A phenylalanine on a strand of 3-oxoacyl-ACP synthase from Bacteroidota offers a binder a flat, oily ring to lean on. The design facing this target is an 88-residue minibinder with four helices. Nothing here is measured in a lab: every structure and outcome is a computed prediction.

Target sequence: MNYNEIKEALYTELNRLVELKIESASSSIESTTESKNSATKSTAGDKHETGRAMMERELALSISQLQKAQILKNELSKISLSRDFSKVEFGALVVTTLATYFISVGLGNIASKGEKCFAISAGSPIGQALMGRSEGEKLEFQGREIEIYQIV

Starting binder: SFVDEVDRFQDAAKEAAEEARREDGVSAAGAQQFLDGVNENWDIIDPEQARSAMRESLERIIRSPAFIERVVERLSRALERVLEALRQ

Here is the predicted structure of the unmutated complex.
């Protein structure tokens, strides 16, 4: 595959992963809400109050996760696969001598169709080191020299 | 290689999250919060800052101090291997 096809495959995978996060958080909210309602209807006891506090914490975490996943989806929606890049910017796939970085959202190491990248935010340490640099540029990151081979 | 070591670190984090769910009763939401933090912060330069952040994150979701220390030690060693690979 050429780099444009690789980027499209990785972008598709990023969206798939974010949709899974949304589905998982939504499912957890639904099931935790149902369990909490059942516990609320029972006569309270020490075990019941501890269980209810745990479910309330679980619900709050799941709601936060849904909100976070929705933000990731919105950020991914801003990326255009047809855009040309003269330097590293948000939405770029950056091929380097160390690794391939997709300047998008902080989802870590991802793979699609045998191709890998690190999905990182522009604000991450390596993202900040790469931002604004051009093809062929060499940079130092944590004592290691990195050369930018291509920006897609 | 660097990429291989990052992959191993992330696998170790996934395994720790699953162990926490099985042995310490950590919720799915809590485990996912931990994994999101790992994926967002794996390239922190300062090993002591990374270690402290890991402990604080685990203390919010894991009840057993001994289990927390075992996980922190294992993940810290994996992260040190990532940083060593970066500096080759």
């Amino acid at each position: 595959m050429n780099y444009n096809e690789i980027k499209e495959a990785l972008y598709t995978e990023l969206n798939r992963l974010v949709e899974l996060k949304i589905e998982s958080a939504s499912s957890s909210i639904e099931s935790t809400t149902e369990s909490k309602n059942s516990a609320t209807k029972s006569t309270a006891g020490d075990k019941h109050e501890t269980g209810r506090a745990m479910m309330e914490r679980e619900l709050a975490l799941s709601i936060s996760q849904l909100q976070k996943a929705q933000i990731l989806k919105n950020e991914l929606s801003k990326i255009s696969l047809s855009r040309d890049f003269s330097k590293v910017e948000f939405g770029a796939l950056v091929v380097t001598t160390l690794a391939t970085y997709f300047i998008s959202v902080g989802l870590g190491n991802i793979a699609s169709k045998g191709e890998k990248c690190f999905a990182i935010s522009a604000g991450s340490p390596i993202g900040q080191a790469l931002m604004g640099r051009s093809e062929g540029e060499k940079l130092e990151f944590q004592g290691r020299e990195i050369e930018i081979y291509q920006i897609v | 290689s660097f990429v291989d070591e990052v992959d191993r670190f992330q696998d170790a984090a996934k395994e720790a999250a699953e162990e926490a769910r099985r042995e310490d009763g950590v919720s799915a939401a809590g485990a996912q919060q931990f994994l999101d933090g790992v994926n967002e912060n794996w390239d922190i330069i300062d090993p002591e800052q990374a270690r402290s952040a890991m402990r604080e994150s685990l203390e919010r979701i894991i009840r057993s101090p001994a289990f927390i220390e075992r996980v922190v030690e294992r993940l810290s060693r994996a992260l040190e291997r990532v940083l060593e690979a970066l500096r080759q």

That ring is target Phe118, and the binder's Phe2, Val3, Val6 and Trp42 gather against it. Binder Asp43 meets target Pro125 and Ile126, while binder Asp7 and Asp36 pair with target Lys116 and Lys21, respectively. Each mutant alters the incumbent, the best binder so far. Residues belong to the binder unless marked as the target's.

## Mutant 1: positions 10 and 42

With p.Gln10Glu and p.Trp42Val, the predicted interaction suffers. In its loop, Val42 still meets target Phe118 and adds target Gly108, while Glu10 brings a charge to helix 1 but only grazes target Asn109. Helix 2 loses packing against target Leu61 and Gln65. The two effects cannot be separated, and the starting design stays.

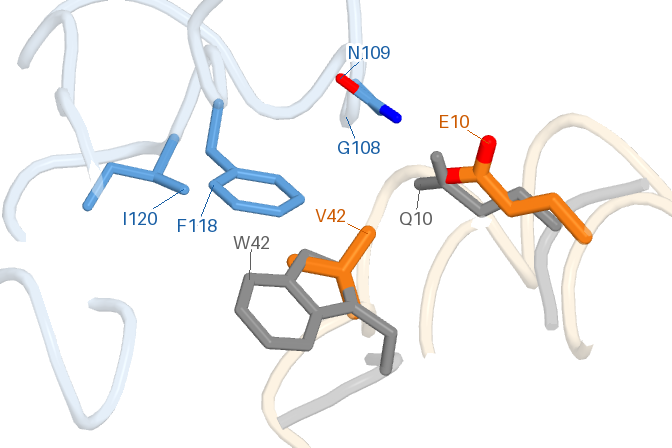
p.Trp42Val and p.Gln10Glu near target Gly108, Asn109 and Phe118, with old side chains gray, new ones orange and target residues blue. These views use one predicted model apiece and draw its polar contacts as dashes; the text counts only contacts that most of the models share.

## Mutant 2: positions 39 and 61

Together, p.Asn39His and p.Ile61Gln seem highly unfavorable to predicted binding. His39 in helix 2 rests on target Leu107 as asparagine does, and position 61 only skims target Arg57 either way. Leu86 loses its packing on target Arg144, but the contacts hardly explain so large a drop.

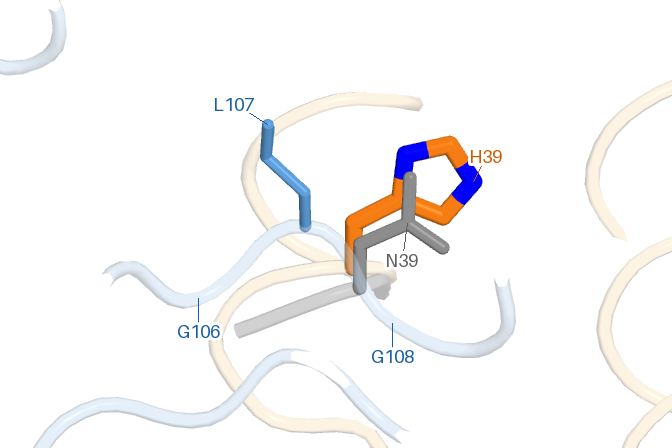
p.Asn39His beside target Gly106, Leu107 and Gly108.

## Mutant 3: positions 42 and 86

Upon p.Trp42Val and p.Leu86Phe, the complex is predicted to form more readily. Phe86, in helix 4, keeps leucine's contacts with target Leu98, Phe141, Gln142 and Arg144, and takes over from Ala85 in making a backbone hydrogen bond to that arginine. Val42 again touches target Gly108 and Phe118, and Asp4 gains a salt bridge to target Lys116. The larger ring at 86 may fill its patch better, though neither mutation is tested alone. Both are carried forward.

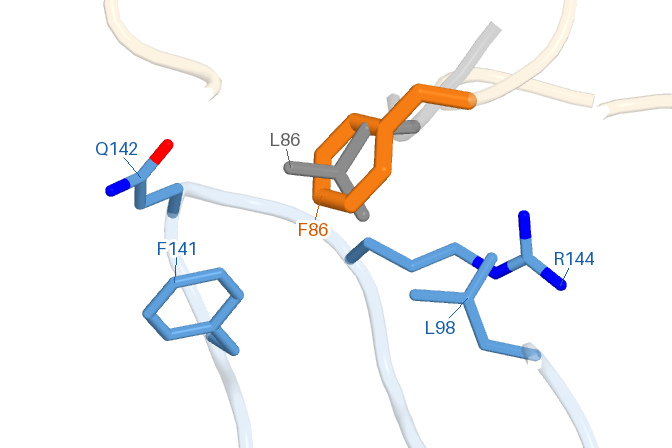
p.Leu86Phe among target Leu98, Phe141, Gln142 and Arg144.

## Mutant 4: positions 39 and 45

Once p.Asn39Gln and p.Ile45Ala are made, the binder is expected to grip far more loosely than the incumbent, and it cannot be placed reliably. In the incumbent, Asn39 lies on target Leu107 and bonds backbone to backbone with target Gly108, while loop residue Ile45 leans on target Gln142. Lengthening one and trimming the other may spoil a close fit.

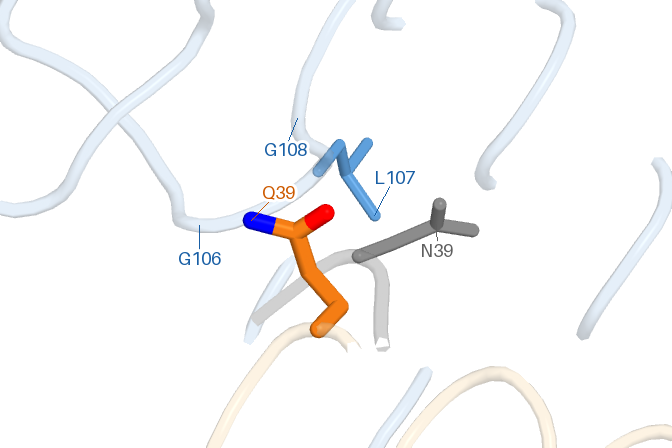
p.Asn39Gln beside target Gly106, Leu107 and Gly108.

## Mutant 5: positions 7 and 46

If p.Asp7Tyr and p.Asp46Ser are made, binding is predicted to be poorer. Tyr7 lies against target Asn109 and Lys116, replacing a hydrogen bond and a salt bridge, and Asp4 also loses its bridge to that lysine. Loop position 46 scarcely meets the target to begin with, so lost charge pairing is the likelier cause.

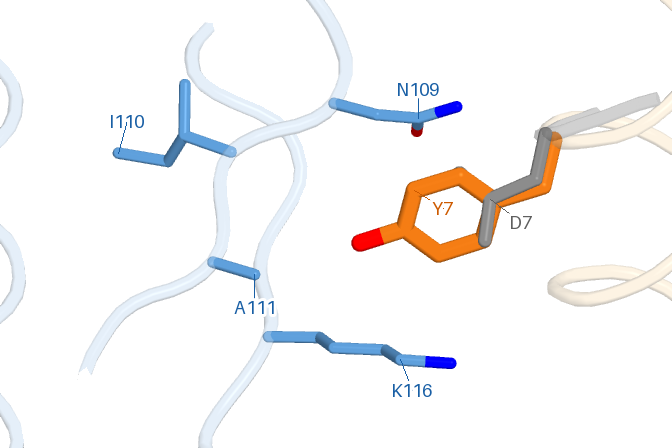
p.Asp7Tyr near target Asn109 and Lys116.

## Mutant 6: positions 39 and 43

With p.Asn39Trp and p.Asp43Trp, the modelled interaction suffers greatly. Both rings find surfaces: Trp39 on target Leu107 and Gly108, Trp43 on target Pro125 and Ile126. However, the hydrogen bonds to the target backbone at Gly108 and Ile126 disappear, and Val42 leaves target Phe118. Bulk appears to be a poor substitute for well-aimed polar contacts.

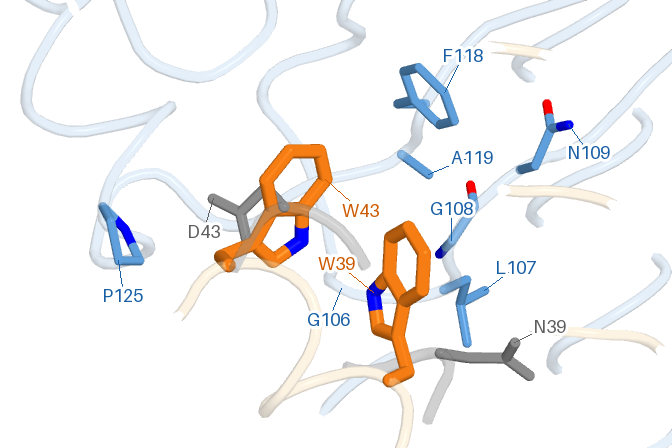
p.Asp43Trp and p.Asn39Trp near target Leu107, Gly108, Phe118 and Pro125.

## Mutant 7: positions 3 and 43

In the incumbent, p.Val3Glu and p.Asp43Phe seem strongly unfavorable to computed binding. Glu3 touches target Ala99 instead of Phe118, and Phe43 finds no lasting partner. Target Ile126 lies at the start of a helix, where exposed backbone NH groups typically welcome an aspartate. Phenylalanine has no oxygen to offer them.

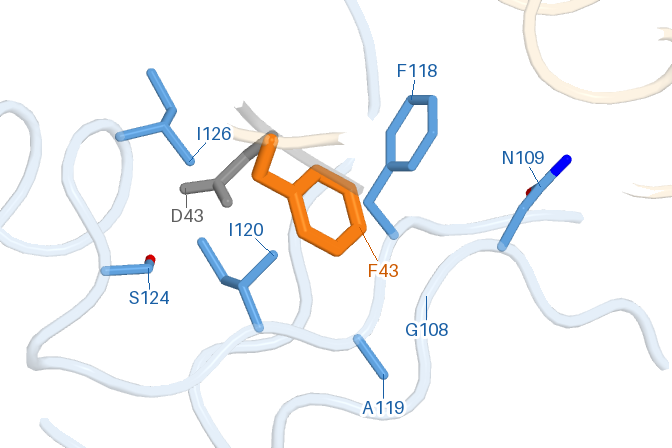
p.Asp43Phe near target Phe118, Ile120, Ser124 and Ile126.

## Mutant 8: positions 43 and 88

Upon p.Asp43Ile and p.Gln88Tyr, the complex is expected to form far less readily. Ile43 touches target Ile126 but loses both the hydrogen bond and the contact with target Pro125, and Val42 slips off target Gly108. The terminal residue 88 gives up only a glancing contact with target Arg144, so suspicion falls mainly on position 43.

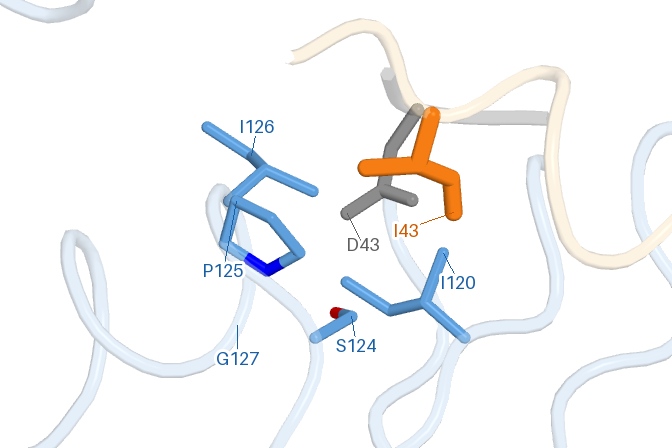
p.Asp43Ile beside target Ser124, Pro125 and Ile126.

## Mutant 9: positions 36 and 86

Once p.Asp36Ser and p.Phe86Gly are made, the predicted grip is far looser than the incumbent's. No dependable arrangement emerges, so we can reason only from what is removed. Serine lacks the charge that ties helix 2 to target Lys21, and glycine has no side chain to cover target Leu98 and Phe141.

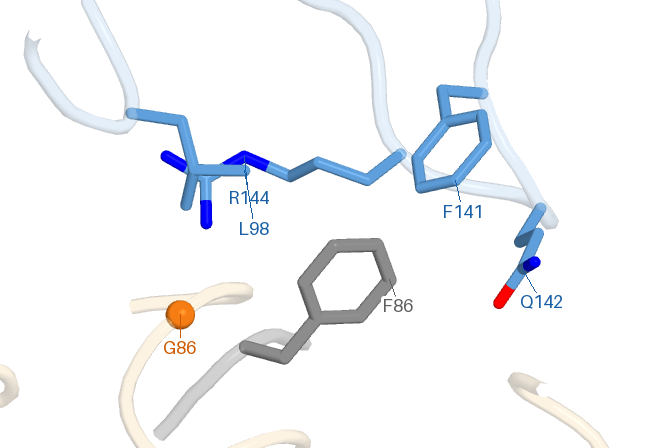
p.Phe86Gly, overlaid on the incumbent's pose, among target Leu98, Phe141, Gln142 and Arg144.

## Mutant 10: positions 39 and 86

If p.Asn39Tyr and p.Phe86Gln are made, binding is expected to be poorer. Tyr39 preserves the packing on target Leu107 and the backbone bond with target Gly108. Gln86 keeps target Leu98 but lets go of Phe141, Gln142 and Arg144, suggesting that a flexible amide covers this patch less well than a ring. New contacts from Ile45 and Arg60 do not make up the difference.

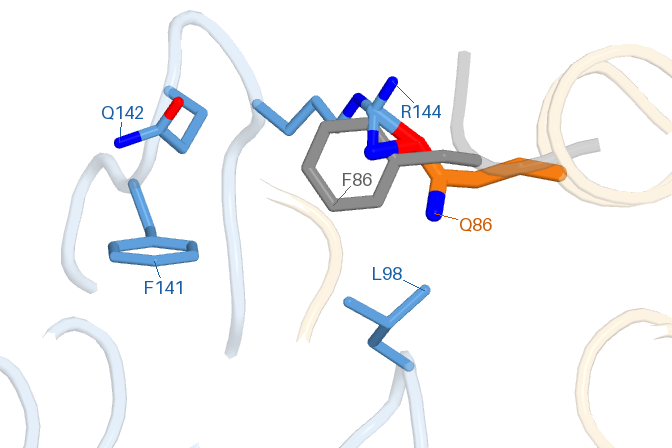
p.Phe86Gln among target Leu98, Phe141, Gln142 and Arg144.

## Mutant 11: positions 36 and 42

With p.Asp36Gln and p.Val42Tyr, the computed interaction suffers. Neutral Gln36 only brushes target Lys21, where aspartate forms a salt bridge. Tyr42 keeps target Phe118 and trades target Gly108 for Ile120, while Asp4 parts from target Lys116. Either the lost charge or the added bulk could be responsible.

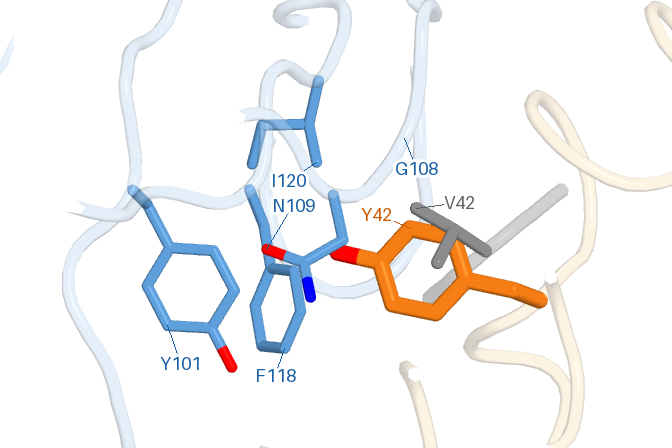
p.Val42Tyr near target Gly108, Phe118 and Ile120.

## Mutant 12: positions 2 and 60

It seems that p.Phe2Asp with p.Arg60Trp is very unfavorable to predicted binding, and the binder's placement becomes uncertain. In the incumbent, Phe2 spans target Leu98 and Phe118, whereas Arg60 in helix 3 has no stable target partner. A carboxylate is costly to bury against such oily residues, which makes position 2 the likelier cause.

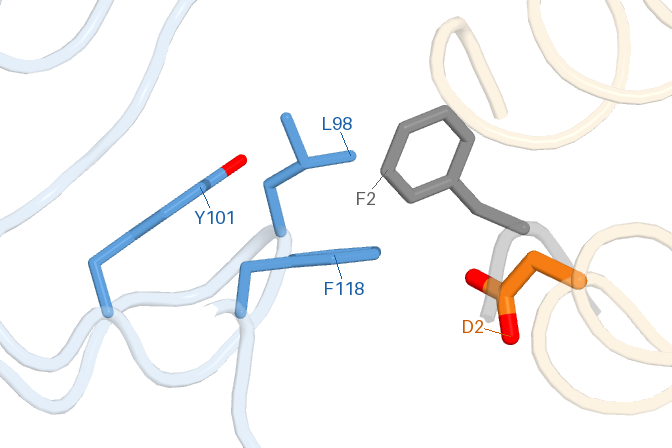
p.Phe2Asp, overlaid on the incumbent's pose, near target Leu98, Tyr101 and Phe118.

## Mutant 13: positions 2 and 40

Upon p.Phe2Glu and p.Glu40Tyr, the complex is predicted to form much less readily, again with no trustworthy structure. The incumbent's Glu40, in helix 2, merely skirts target Gly106. Both acids at position 2 fare badly with different companions, which strengthens the inference that target Leu98 and Phe118 need a nonpolar neighbor.

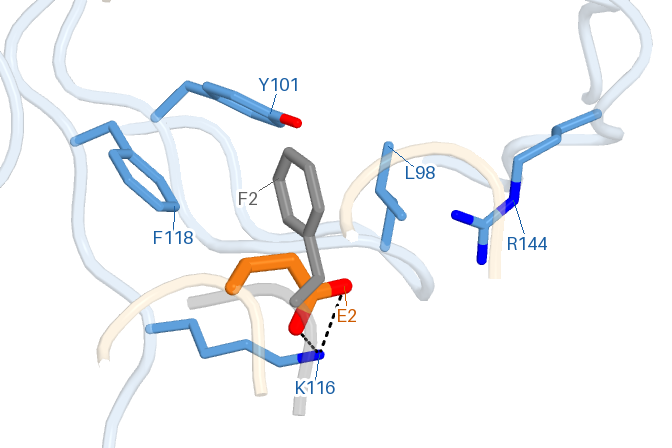
p.Phe2Glu near target Leu98, Tyr101 and Phe118.

## Mutant 14: positions 7 and 42

Once p.Asp7Glu and p.Val42Ile are made, the binder is predicted to grip more tightly than the incumbent. Each mutation adds a carbon while preserving the chemistry. Glu7 keeps the salt bridge to target Lys116 but drops the hydrogen bond to target Asn109, and Asp4 loses its own bridge. Ile42 stays on target Gly108 but leaves target Phe118. These contacts do not explain the gain. Both mutations join the incumbent.

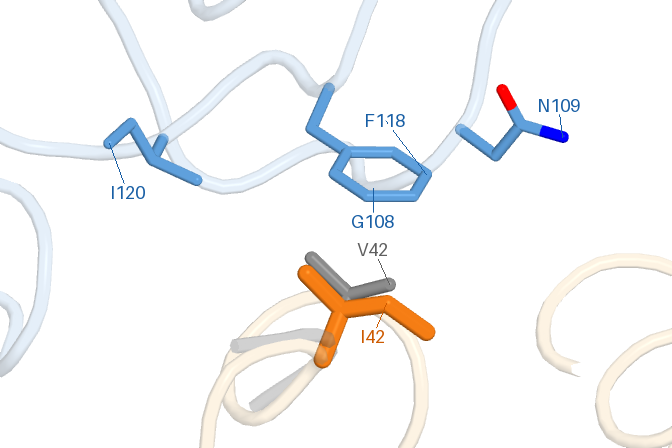
p.Val42Ile near target Gly108, Asn109, Phe118 and Ile120.

## Mutant 15: positions 43 and 86

If p.Asp43Phe and p.Phe86Gln are made, modelled binding is far poorer, with no convincing fit to inspect. The incumbent's Asp43 now hydrogen-bonds to target Ser124 as well as the target Ile126 backbone, and a phenyl ring can do neither. Removing the aromatic side chain from target Phe141 probably compounds the loss.

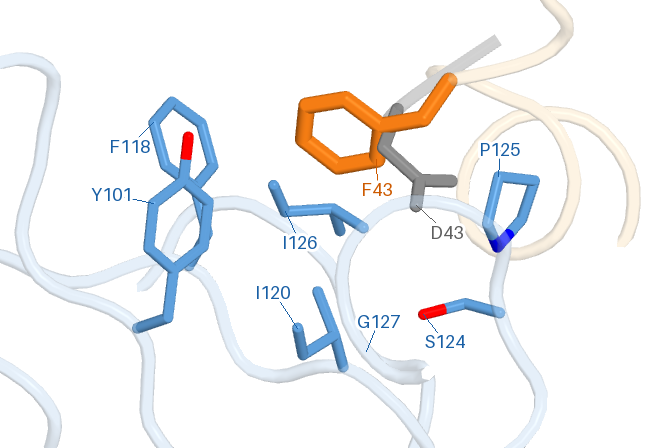
p.Asp43Phe near target Ser124, Pro125 and Ile126.

## Mutant 16: positions 6 and 7

With p.Val6Ile and p.Glu7Pro, the predicted interaction suffers severely. Ile6 still sits on target Phe118, but Pro7 forfeits the salt bridge to target Lys116. Proline lacks a backbone NH and may distort helix 1. That could explain the more distant losses: Asn39 separates from target Gly108, and Ile45 from target Gln142.

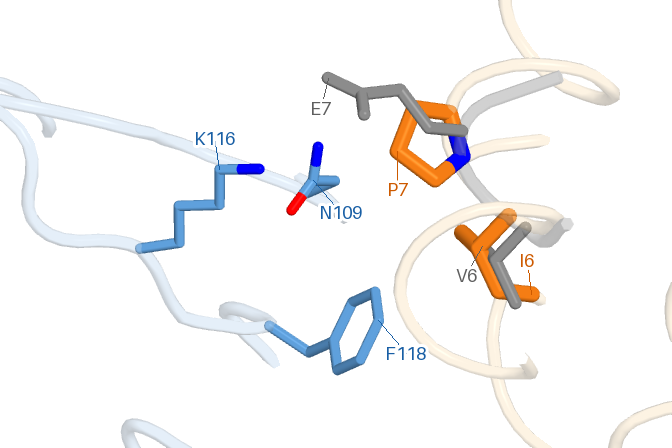
p.Val6Ile and p.Glu7Pro beside target Asn109, Lys116 and Phe118.

## Mutant 17: positions 43 and 45

Together, p.Asp43Phe and p.Ile45Asp seem deeply unfavorable to computed binding, and no reliable complex results. The loop's chemistry is reversed: a ring replaces the acid that bonds to target Ser124 and Ile126, and an acid replaces the hydrocarbon against target Gln142. Where the charge sits appears to matter, since the net charge is unchanged.

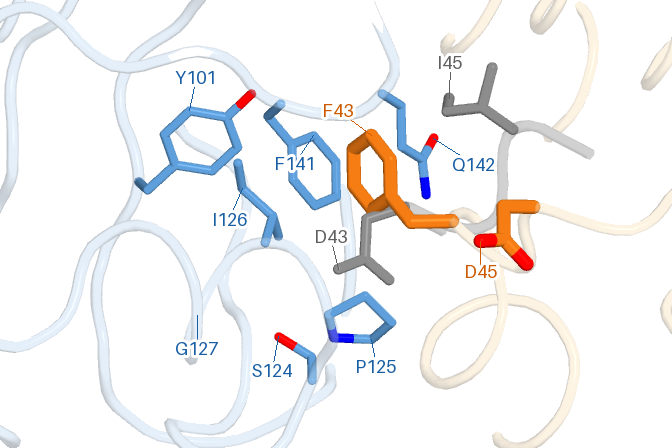
p.Asp43Phe and p.Ile45Asp near target Ser124, Ile126, Phe141 and Gln142.

## The resulting design

Mutant 14 is the best overall and is predicted to bind far better than the start, from which it differs by p.Asp7Glu, p.Trp42Ile and p.Leu86Phe.

Final binder: SFVDEVERFQDAAKEAAEEARREDGVSAAGAQQFLDGVNENIDIIDPEQARSAMRESLERIIRSPAFIERVVERLSRALERVLEAFRQ

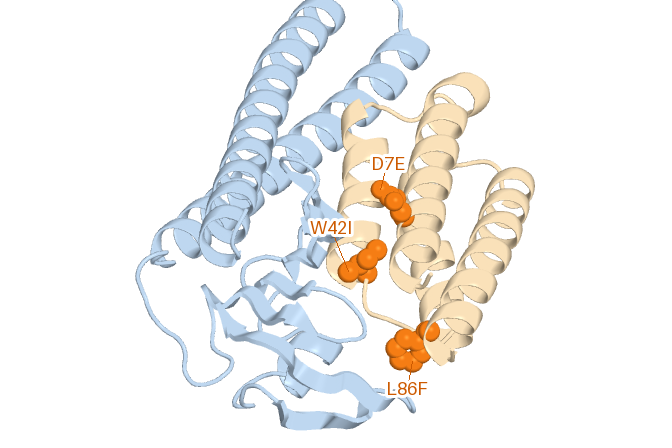
The final complex, with the target pale blue, the binder pale orange and side chains that differ from the start as orange spheres.

## What this target wants

Because the mutations come in pairs, each preference is an inference. The predictions favor nonpolar cover for the target's oily patches: Phe2, Val3 and Val6 around target Phe118, Phe86 against target Leu98 and Phe141, and Ile45 alongside target Gln142. At position 42, beside target Gly108, the favored designs carry a branched aliphatic residue.

They also favor precisely placed polar groups. The clearest is Asp43, bonding to target Ser124 and the target Ile126 backbone, since every mutant that replaces it fares far worse. Acids at 7 and 36 suit target Lys116 and Lys21, and compact Asn39 suits target Leu107 and Gly108.

The predictions disfavor acids at 2, hydrophobic residues at 43, glycine or glutamine at 86, larger residues at 39, loss of charge at 7 or 36, and proline at 7 in helix 1.